# Designing a nanobody against a DUF982 protein

A lone tryptophan marks the binding site on a DUF982 domain-containing protein from Hyphomicrobiales. The site also takes in valine-rich strands and a helix bearing two aspartates.

The target sequence is: MRPVSVLVGLGVPVDITSVLDAYQLLNDWPVHSRDISHSIALNACKGVLTGEIETETARGLFMAFAKKHDLLAPETIPVLRHRHGGGSLRAQ

The starting nanobody is: EVQLVESGGGLVQAGGSLRLSCAASGFTFSRGASGWYRQAPGKQRVVVASIFFIDATYYSNSVKGRFTISRDNAKNTVYLQMNSLKPEDTAVYYCAKSTSVIADDNESDWQYWGQGTQVTVSS

A model of the two together, with the target as the first chain:
């Protein structure tokens, strides 16, 4: 899975690099905070693990959940990396 | 009900090391966040280190490079390795557990707390 960077607390970013890790985050999500975006993302991740849903589909639904819950890291690829010279590339 | 029991505290000379343990009991270990807090006499309880989902870690600036948090899910135990101890590390150390994969430095984000273990660092 293409990484999704989420904040877990205290400003700590975590890269979610697998559907299994996305599933585990969703499965451990607080019950009182489980909304429709949670249910959709969780079911999509289950579908990937059973071979019924494509990884990219589950990734998109997980990102929508993360965005709704303000989990997405506020920085993606920092512009400052271009200022350090030729180390900046298009990353996949 | 989950119970957290700290151990490994004690008296140590400055520059020494201690390893704190926090064993969870009462049911299967959750993948939520775990952390260590400390409270010096007359001060507020503050975060020392936290371990999150997928073993991502946080350290306060005062302990970075000296303390290491880790966990052993098979034993339902979280550890704090404390090296290069200083007299200012003297405090009661509390283990805390969140049922959420997300937890900040707000004490309300942590649902389970141990009774505390005293660490005393003499000069």
């Amino acid at each position: 899975m293409r990484p999704v960077s989420v904040l877990v607390g205290l400003g700590v970013p975590v890269d979610i690099t697998s559907v299994l890790d996305a599933y585990q985050l969703l499965n451990d999500w607080p019950v009182h905070s489980r909304d429709i975006s949670h249910s959709i993302a969780l079911n999509a991740c289950k579908g990937v693990l059973t071979g019924e849903i494509e990884t990219e589909t589950a990734r998109g639904l997980f990102m929508a959940f993360a965005k709704k819950h303000d989990l997405l890291a506020p920085e993606t690829i920092p512009v400052l990396r271009h200022r350090h010279g030729g180390g900046s590339l298009r990353a996949q | 009900e989950v119970q957290l029991v700290e151990s490994g505290g004690g008296l140590v000379q400055a520059g020494g090391s201690l390893r704190l343990s926090c064993a969870a009991s009462g049911f299967t270990f959750s993948r939520g966040a775990s952390g260590w807090y400390r409270q010096a006499p007359g001060k507020q309880r503050v975060v020392v280190a936290s371990i999150f989902f997928i073993d991502a870690t946080y350290y306060s600036n005062s302990v970075k490079g000296r303390f290491t948090i880790s966990r052993d899910n098979a034993k339902n135990t979280v550890y704090l390795q404390m090296n290069s101890l200083k007299p200012e590390d003297t405090a009661v150390y509390y283990c805390a557990k969140s049922t959420s994969v997300i937890a900040d430095d707000n004490e309300s984000d942590w649902q389970y707390w141990g009774q505390g273990t005293q660490v005393t660092v003499s000069s």

Numbering runs sequentially along each chain, without an antibody scheme. Every structure here is modeled, and every verdict on binding is a prediction drawn from those models, not a measurement. Each design makes one substitution in the current lead, initially the starting nanobody.

## 1. F to N at position 52

In the binder's CDR2 loop, F52 rests against target V8, G9, L10 and V12. Does asparagine here improve binding?

No, a large regression is predicted, with no reliable bound arrangement. A small polar amide probably cannot replace the ring on this nonpolar patch.

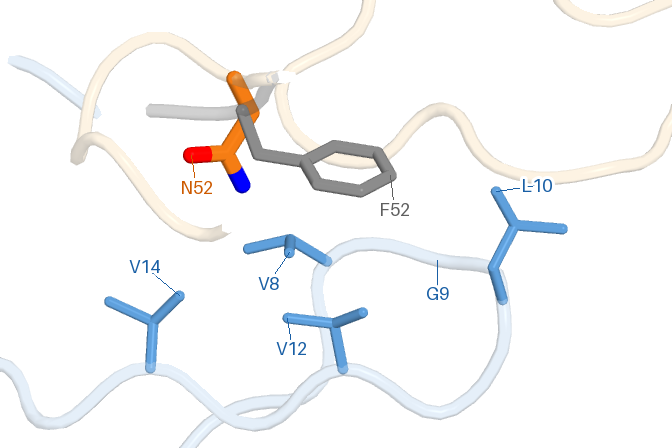
F to N at position 52, overlaid on the earlier pose, with the old side chain gray, the new one orange and target V8, G9, L10 and V12 blue. Only one of the repeated predictions is pictured each time, with dashes for its possible hydrogen bonds; the text follows the consensus of the predictions, so the two can differ.

## 2. S to A at position 100

Suppose alanine replaces CDR3's S100, which touches target P30. What happens to binding?

It probably weakens, and the model cannot place the binder with confidence. Only a hydroxyl is removed, and the starting contacts do not explain why it matters.

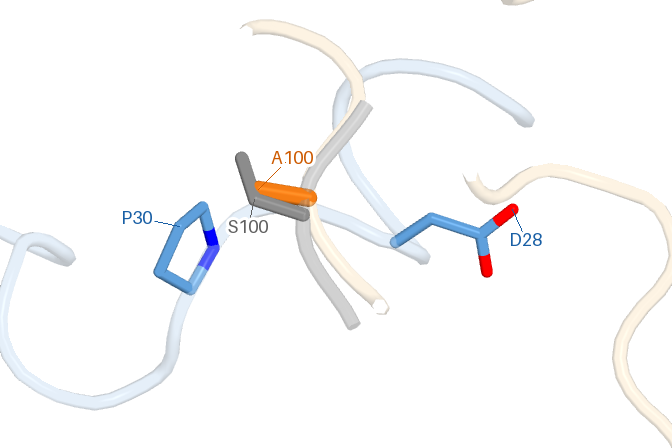
S to A at position 100, overlaid on the earlier pose near target D28 and P30.

## 3. F to W at position 53

CDR2's F53 lies against target I16, D21, Q24 and L25. How does tryptophan look for binding?

Poor: predicted binding deteriorates sharply, and the complex becomes uncertain. The double ring may be too large to fit beside the helix.

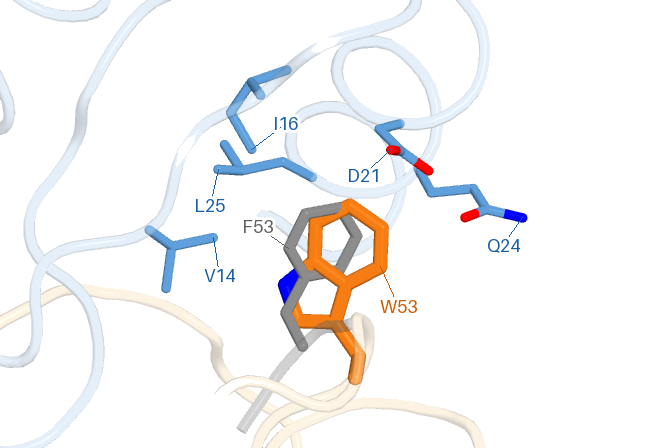
F to W at position 53, with target I16, D21, Q24 and L25.

## 4. I to L at position 102

CDR3's I102 nestles among target V8, W29 and L71. Is leucine an improvement?

No, the model predicts a regression and offers no dependable pose. The two side chains are isomers, so the site may care where the chain branches.

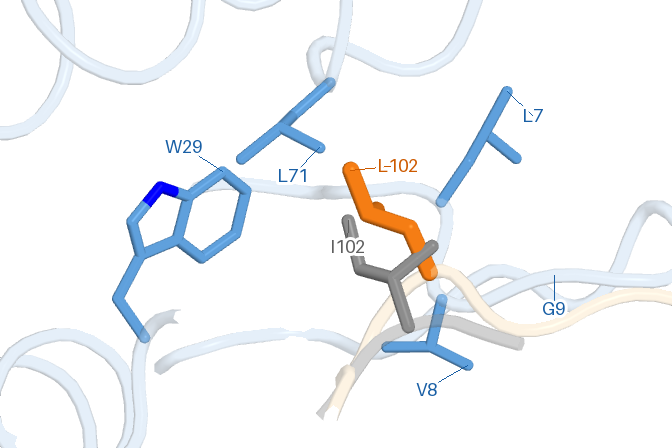
I to L at position 102, overlaid on the earlier pose near target V8, W29 and L71.

## 5. R to Y at position 31

Suppose tyrosine replaces CDR1's R31, which only grazes target Q24 and D28. What becomes of binding?

It is expected to weaken greatly, with no clear binding geometry. Even with little contact, arginine's positive charge may complement the acidic helix.

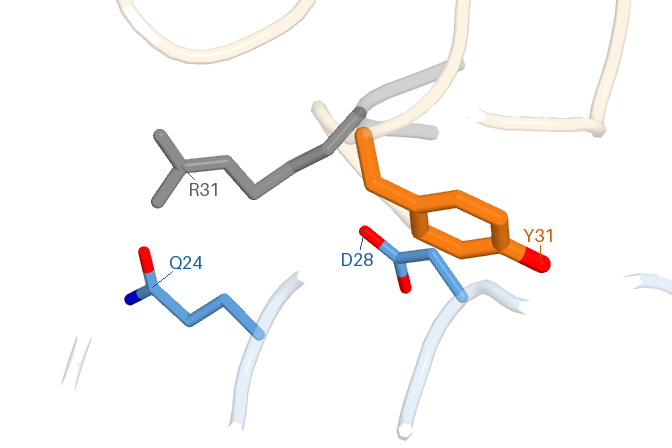
R to Y at position 31, overlaid on the earlier pose near target Q24 and D28.

## 6. A to M at position 103

CDR3's A103 shares a backbone hydrogen bond with target V8. How does methionine look?

Very poor: modeled binding falls steeply, and the binder's placement is unresolved. Methionine has the same backbone groups, but its long side chain may obstruct their approach.

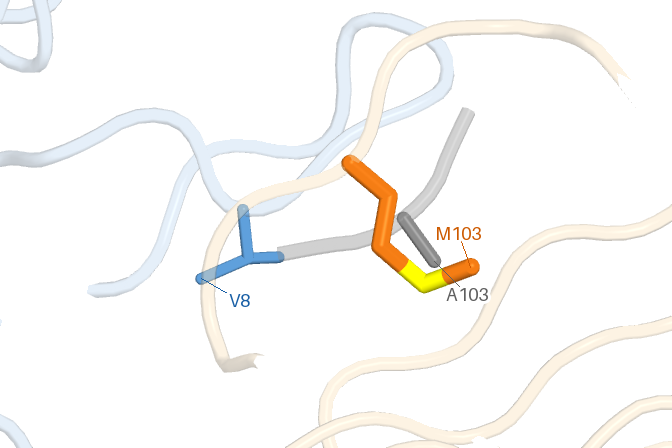
A to M at position 103, overlaid on the earlier pose near target V8.

## 7. I to K at position 54

CDR2's I54 contacts target V14 and D21. Does the lysine variant represent an improvement?

Yes, a predicted improvement, and it becomes the current lead. K54 keeps both contacts, adding a salt bridge with target D21 and a hydrogen bond to the backbone of target D15. Lysine seems to suit this mixed surface, offering a hydrocarbon stem to the valine and a positive tip to the aspartate.

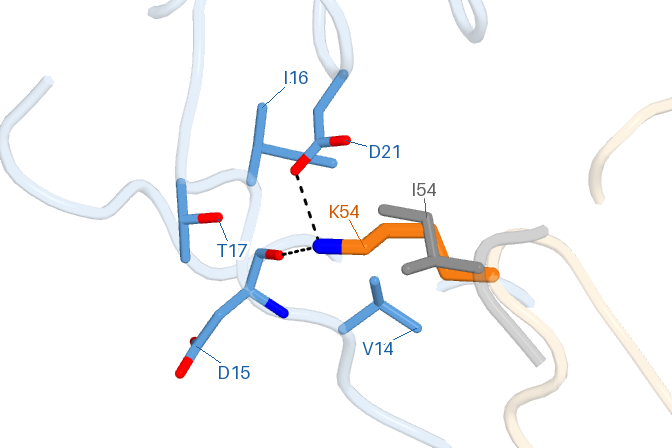
I to K at position 54, with target V14, D15 and D21.

## 8. I to F at position 102

Suppose phenylalanine takes the place of binder I102 against target V8, W29 and L71. What happens to binding?

It likely weakens. The ring meets target L7 and L71 but leaves V8 and W29. Binder D104 gains contact with target L10, while binder A103 loses its backbone bond to target V8, suggesting that the bulk shifts the loop.

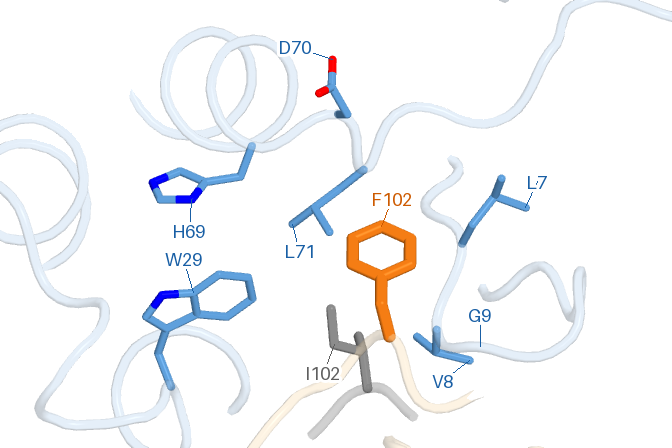
I to F at position 102, with target L7, V8, W29 and L71.

## 9. F to L at position 53

Binder F53 sits against target I16, D21, Q24 and L25. How does leucine look here?

Very promising: predicted binding improves greatly, and this design, carrying L53 and K54, becomes the current lead. L53 touches target V14, Q24 and L25. The backbone of binder G32 now hydrogen bonds to target D28, and binder V101 gains contact with target V8 and a backbone bond with G9.

In exchange, binder A103 and D104 lose their hydrogen bonds to target V8 and L10. The smaller side chain probably lets the loops settle differently, so one substitution reshapes contacts well beyond its own.

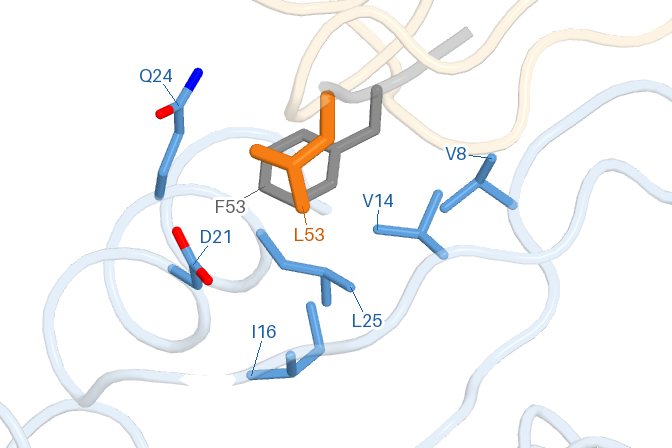
F to L at position 53, with target V14, I16, Q24 and L25.

## 10. D to F at position 104

CDR3's D104 now only brushes target L10. Does phenylalanine improve binding?

No, the computed regression is large, and no trustworthy pose emerges. A nearby leucine does not guarantee room for a ring, and aspartate may help the loop keep its shape.

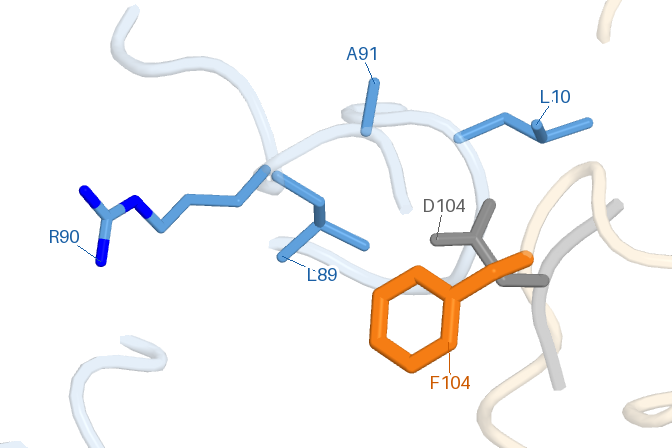
D to F at position 104, with target L10, L89 and R90.

## 11. S to R at position 50

Suppose arginine replaces CDR2's S50, which scarcely reaches target L10. How does binding respond?

It is predicted to weaken severely, leaving the binder's position in doubt. A long, charged side chain probably fits badly beside this nonpolar residue.

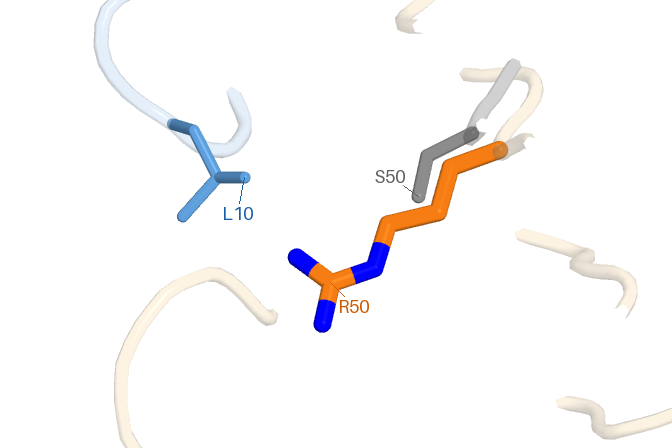
S to R at position 50, with target L10.

## 12. R to Y at position 31

Binder R31 still makes only glancing contact with target Q24 and D28. How does tyrosine look in the current lead?

Poor again: modeled binding deteriorates greatly, without a convincing complex. The repeat is consistent with a role for arginine's charge, though the contacts cannot establish one.

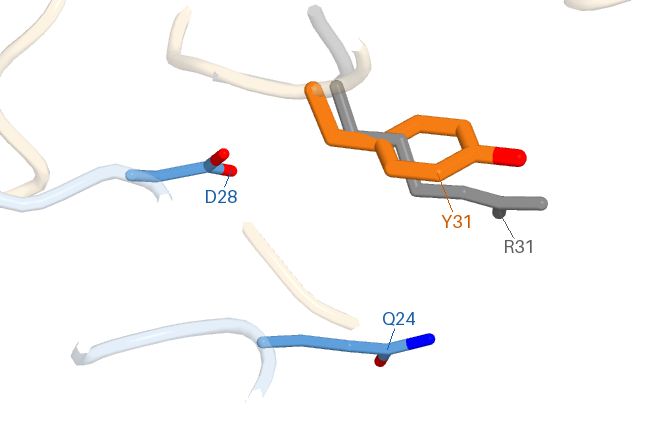
R to Y at position 31, with target Q24 and D28.

## 13. S to W at position 100

Binder S100 now lightly touches target D28 and P30. Is tryptophan an improvement?

No, a regression is predicted. W100 leans on target P30 and H32, and binder D104 regains its bond to the target L10 backbone. However, binder V101 loses its hold on target V8 and G9, which may outweigh those gains.

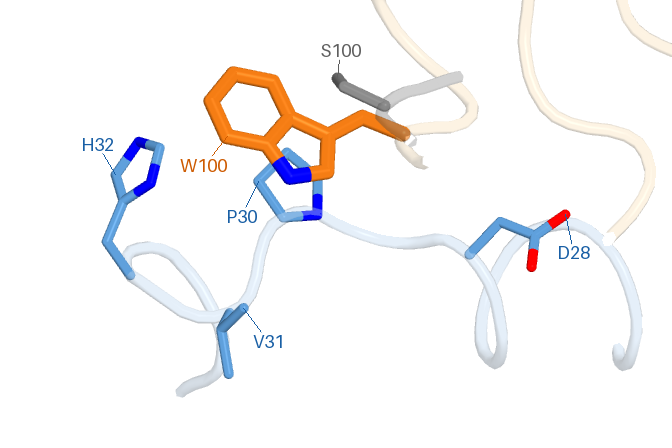
S to W at position 100, with target D28, P30 and H32.

## 14. S to I at position 100

Suppose isoleucine replaces the same serine at the fringe of target D28 and P30. What happens to binding?

It likely weakens a great deal. I100 contacts target P30, but binder V101 again parts from target V8 and G9, and binder G32 loses its bond to target D28. With alanine, tryptophan and isoleucine all faring worse, this position seems to prefer something small and polar.

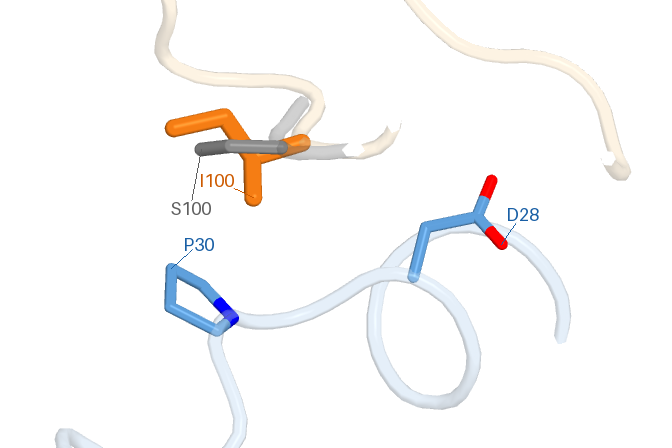
S to I at position 100, with target D28 and P30.

## 15. Y to M at position 58

CDR2's Y58 presses against target L10. How does methionine look for binding?

Very poor: computed binding drops sharply, and the pose is unreliable. A flexible chain may not support the leucine as a flat, rigid ring does.

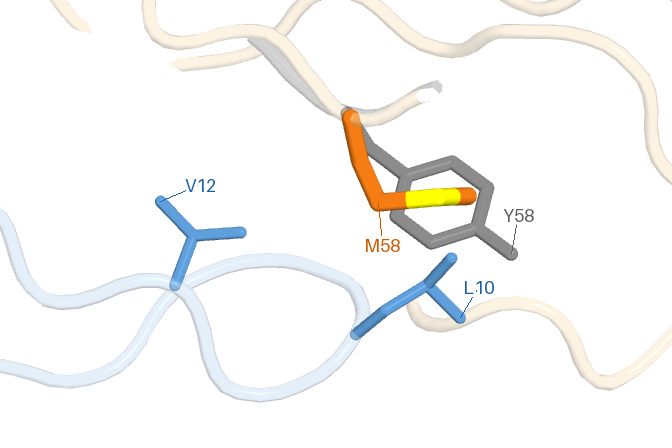
Y to M at position 58, with target L10 and V12.

## 16. G to H at position 32

CDR1's G32 hydrogen bonds through its backbone to target D28. Does histidine improve matters?

No, it brings a large predicted regression. The histidine hardly touches D28, binder L53 leaves target Q24, and binder V101 leaves target V8 and G9. Binder A103 and D104 recover their original hydrogen bonds. Glycine's lack of a side chain probably permits the close approach that histidine undoes.

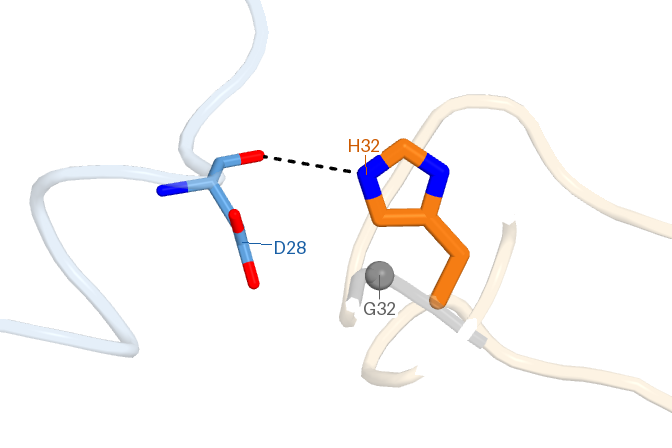
G to H at position 32, with target D28.

## 17. K to H at position 54

Binder K54 now touches target V14, forms a salt bridge with D21, and hydrogen bonds to T17 and the D15 backbone. Suppose histidine is introduced. What happens?

Binding is expected to weaken greatly. H54 retains the V14 and D15 contacts, but loses T17 and makes only a hydrogen bond to D21. Binder G32 and L53 lose their contacts with the target helix, while binder S100, A103 and D104 resume their starting ones. Shorter and mostly neutral, histidine likely lacks lysine's reach and charge.

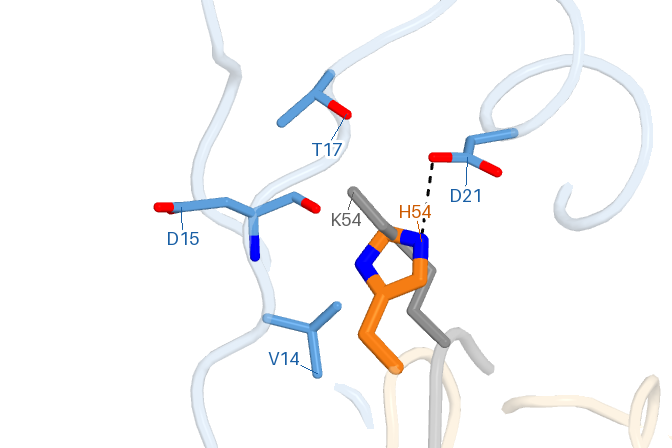
K to H at position 54, with target V14, D15, T17 and D21.

## 18. F to N at position 52

Binder F52 still covers target V8, G9, L10 and V12. How does asparagine look alongside L53 and K54?

Poor: predicted binding again deteriorates steeply, with no settled pose. The new neighbors apparently cannot compensate for the missing ring.

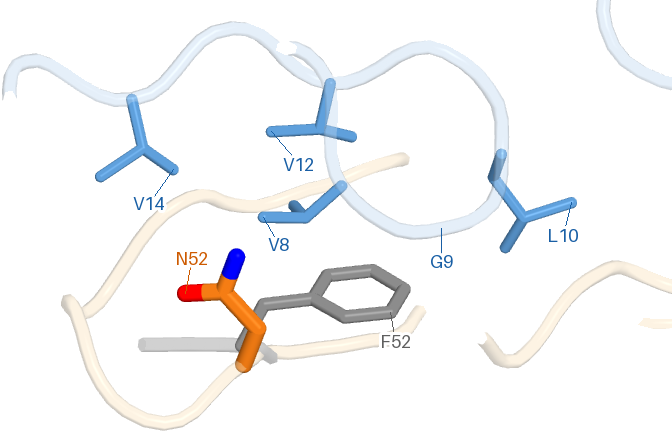
F to N at position 52, overlaid on the earlier pose near target V8, G9, L10 and V12.

## 19. I to F at position 102

Binder I102 now meets target V8, W29 and P30. Does phenylalanine represent an improvement in this setting?

No, the modeled regression is large. F102 reaches target V8, L25, W29 and L71, but leaves P30, and binder V101 loses a backbone bond with target D28. The ring may gain its contacts by displacing the adjacent backbone.

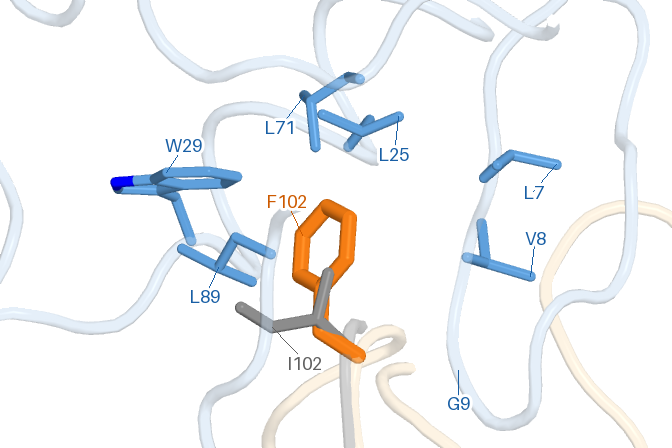
I to F at position 102, with target V8, L25, W29 and L71.

## What this target wants

The best design is the ninth, which combines I to K at position 54 with F to L at position 53. It has a confidently modeled interface and is predicted to bind far better than the start.

Its sequence is: EVQLVESGGGLVQAGGSLRLSCAASGFTFSRGASGWYRQAPGKQRVVVASIFLKDATYYSNSVKGRFTISRDNAKNTVYLQMNSLKPEDTAVYYCAKSTSVIADDNESDWQYWGQGTQVTVSS

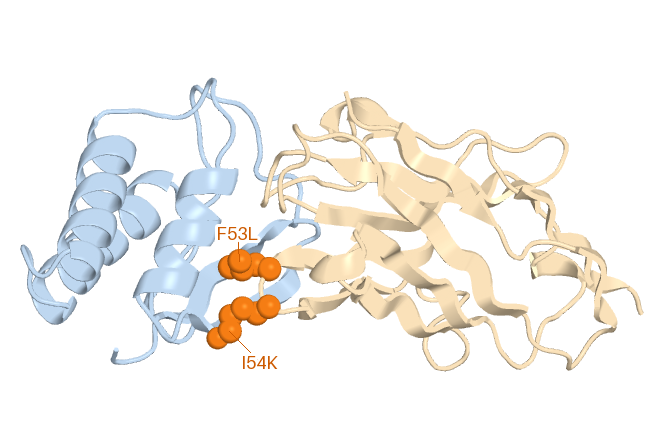
The final complex, with the target pale blue, the binder pale orange, and the substituted L53 and K54 side chains as orange spheres.

In CDR2, the predictions favor aromatic rings at 52 and 58 around target L10, a compact leucine at 53 against the helix, and lysine at 54 to pair with target D21. In CDR3, they favor isoleucine at 102 against target V8 and W29, with a small polar serine at 100. Binder V101 makes backbone bonds with target G9 and D28, and binder D105 forms a salt bridge with target R90, although neither position is tested by substitution. In CDR1, glycine at 32 and arginine at 31 are preferred near target D28.

The predictions argue against extra bulk at binder positions 32, 50, 53, 100, 102, 103 and 104, and against giving up the rings at 52 and 58 or the charge at 54. They appear to reward side chains that let the binder's backbone lie close to the target more than large ones that simply touch more of it.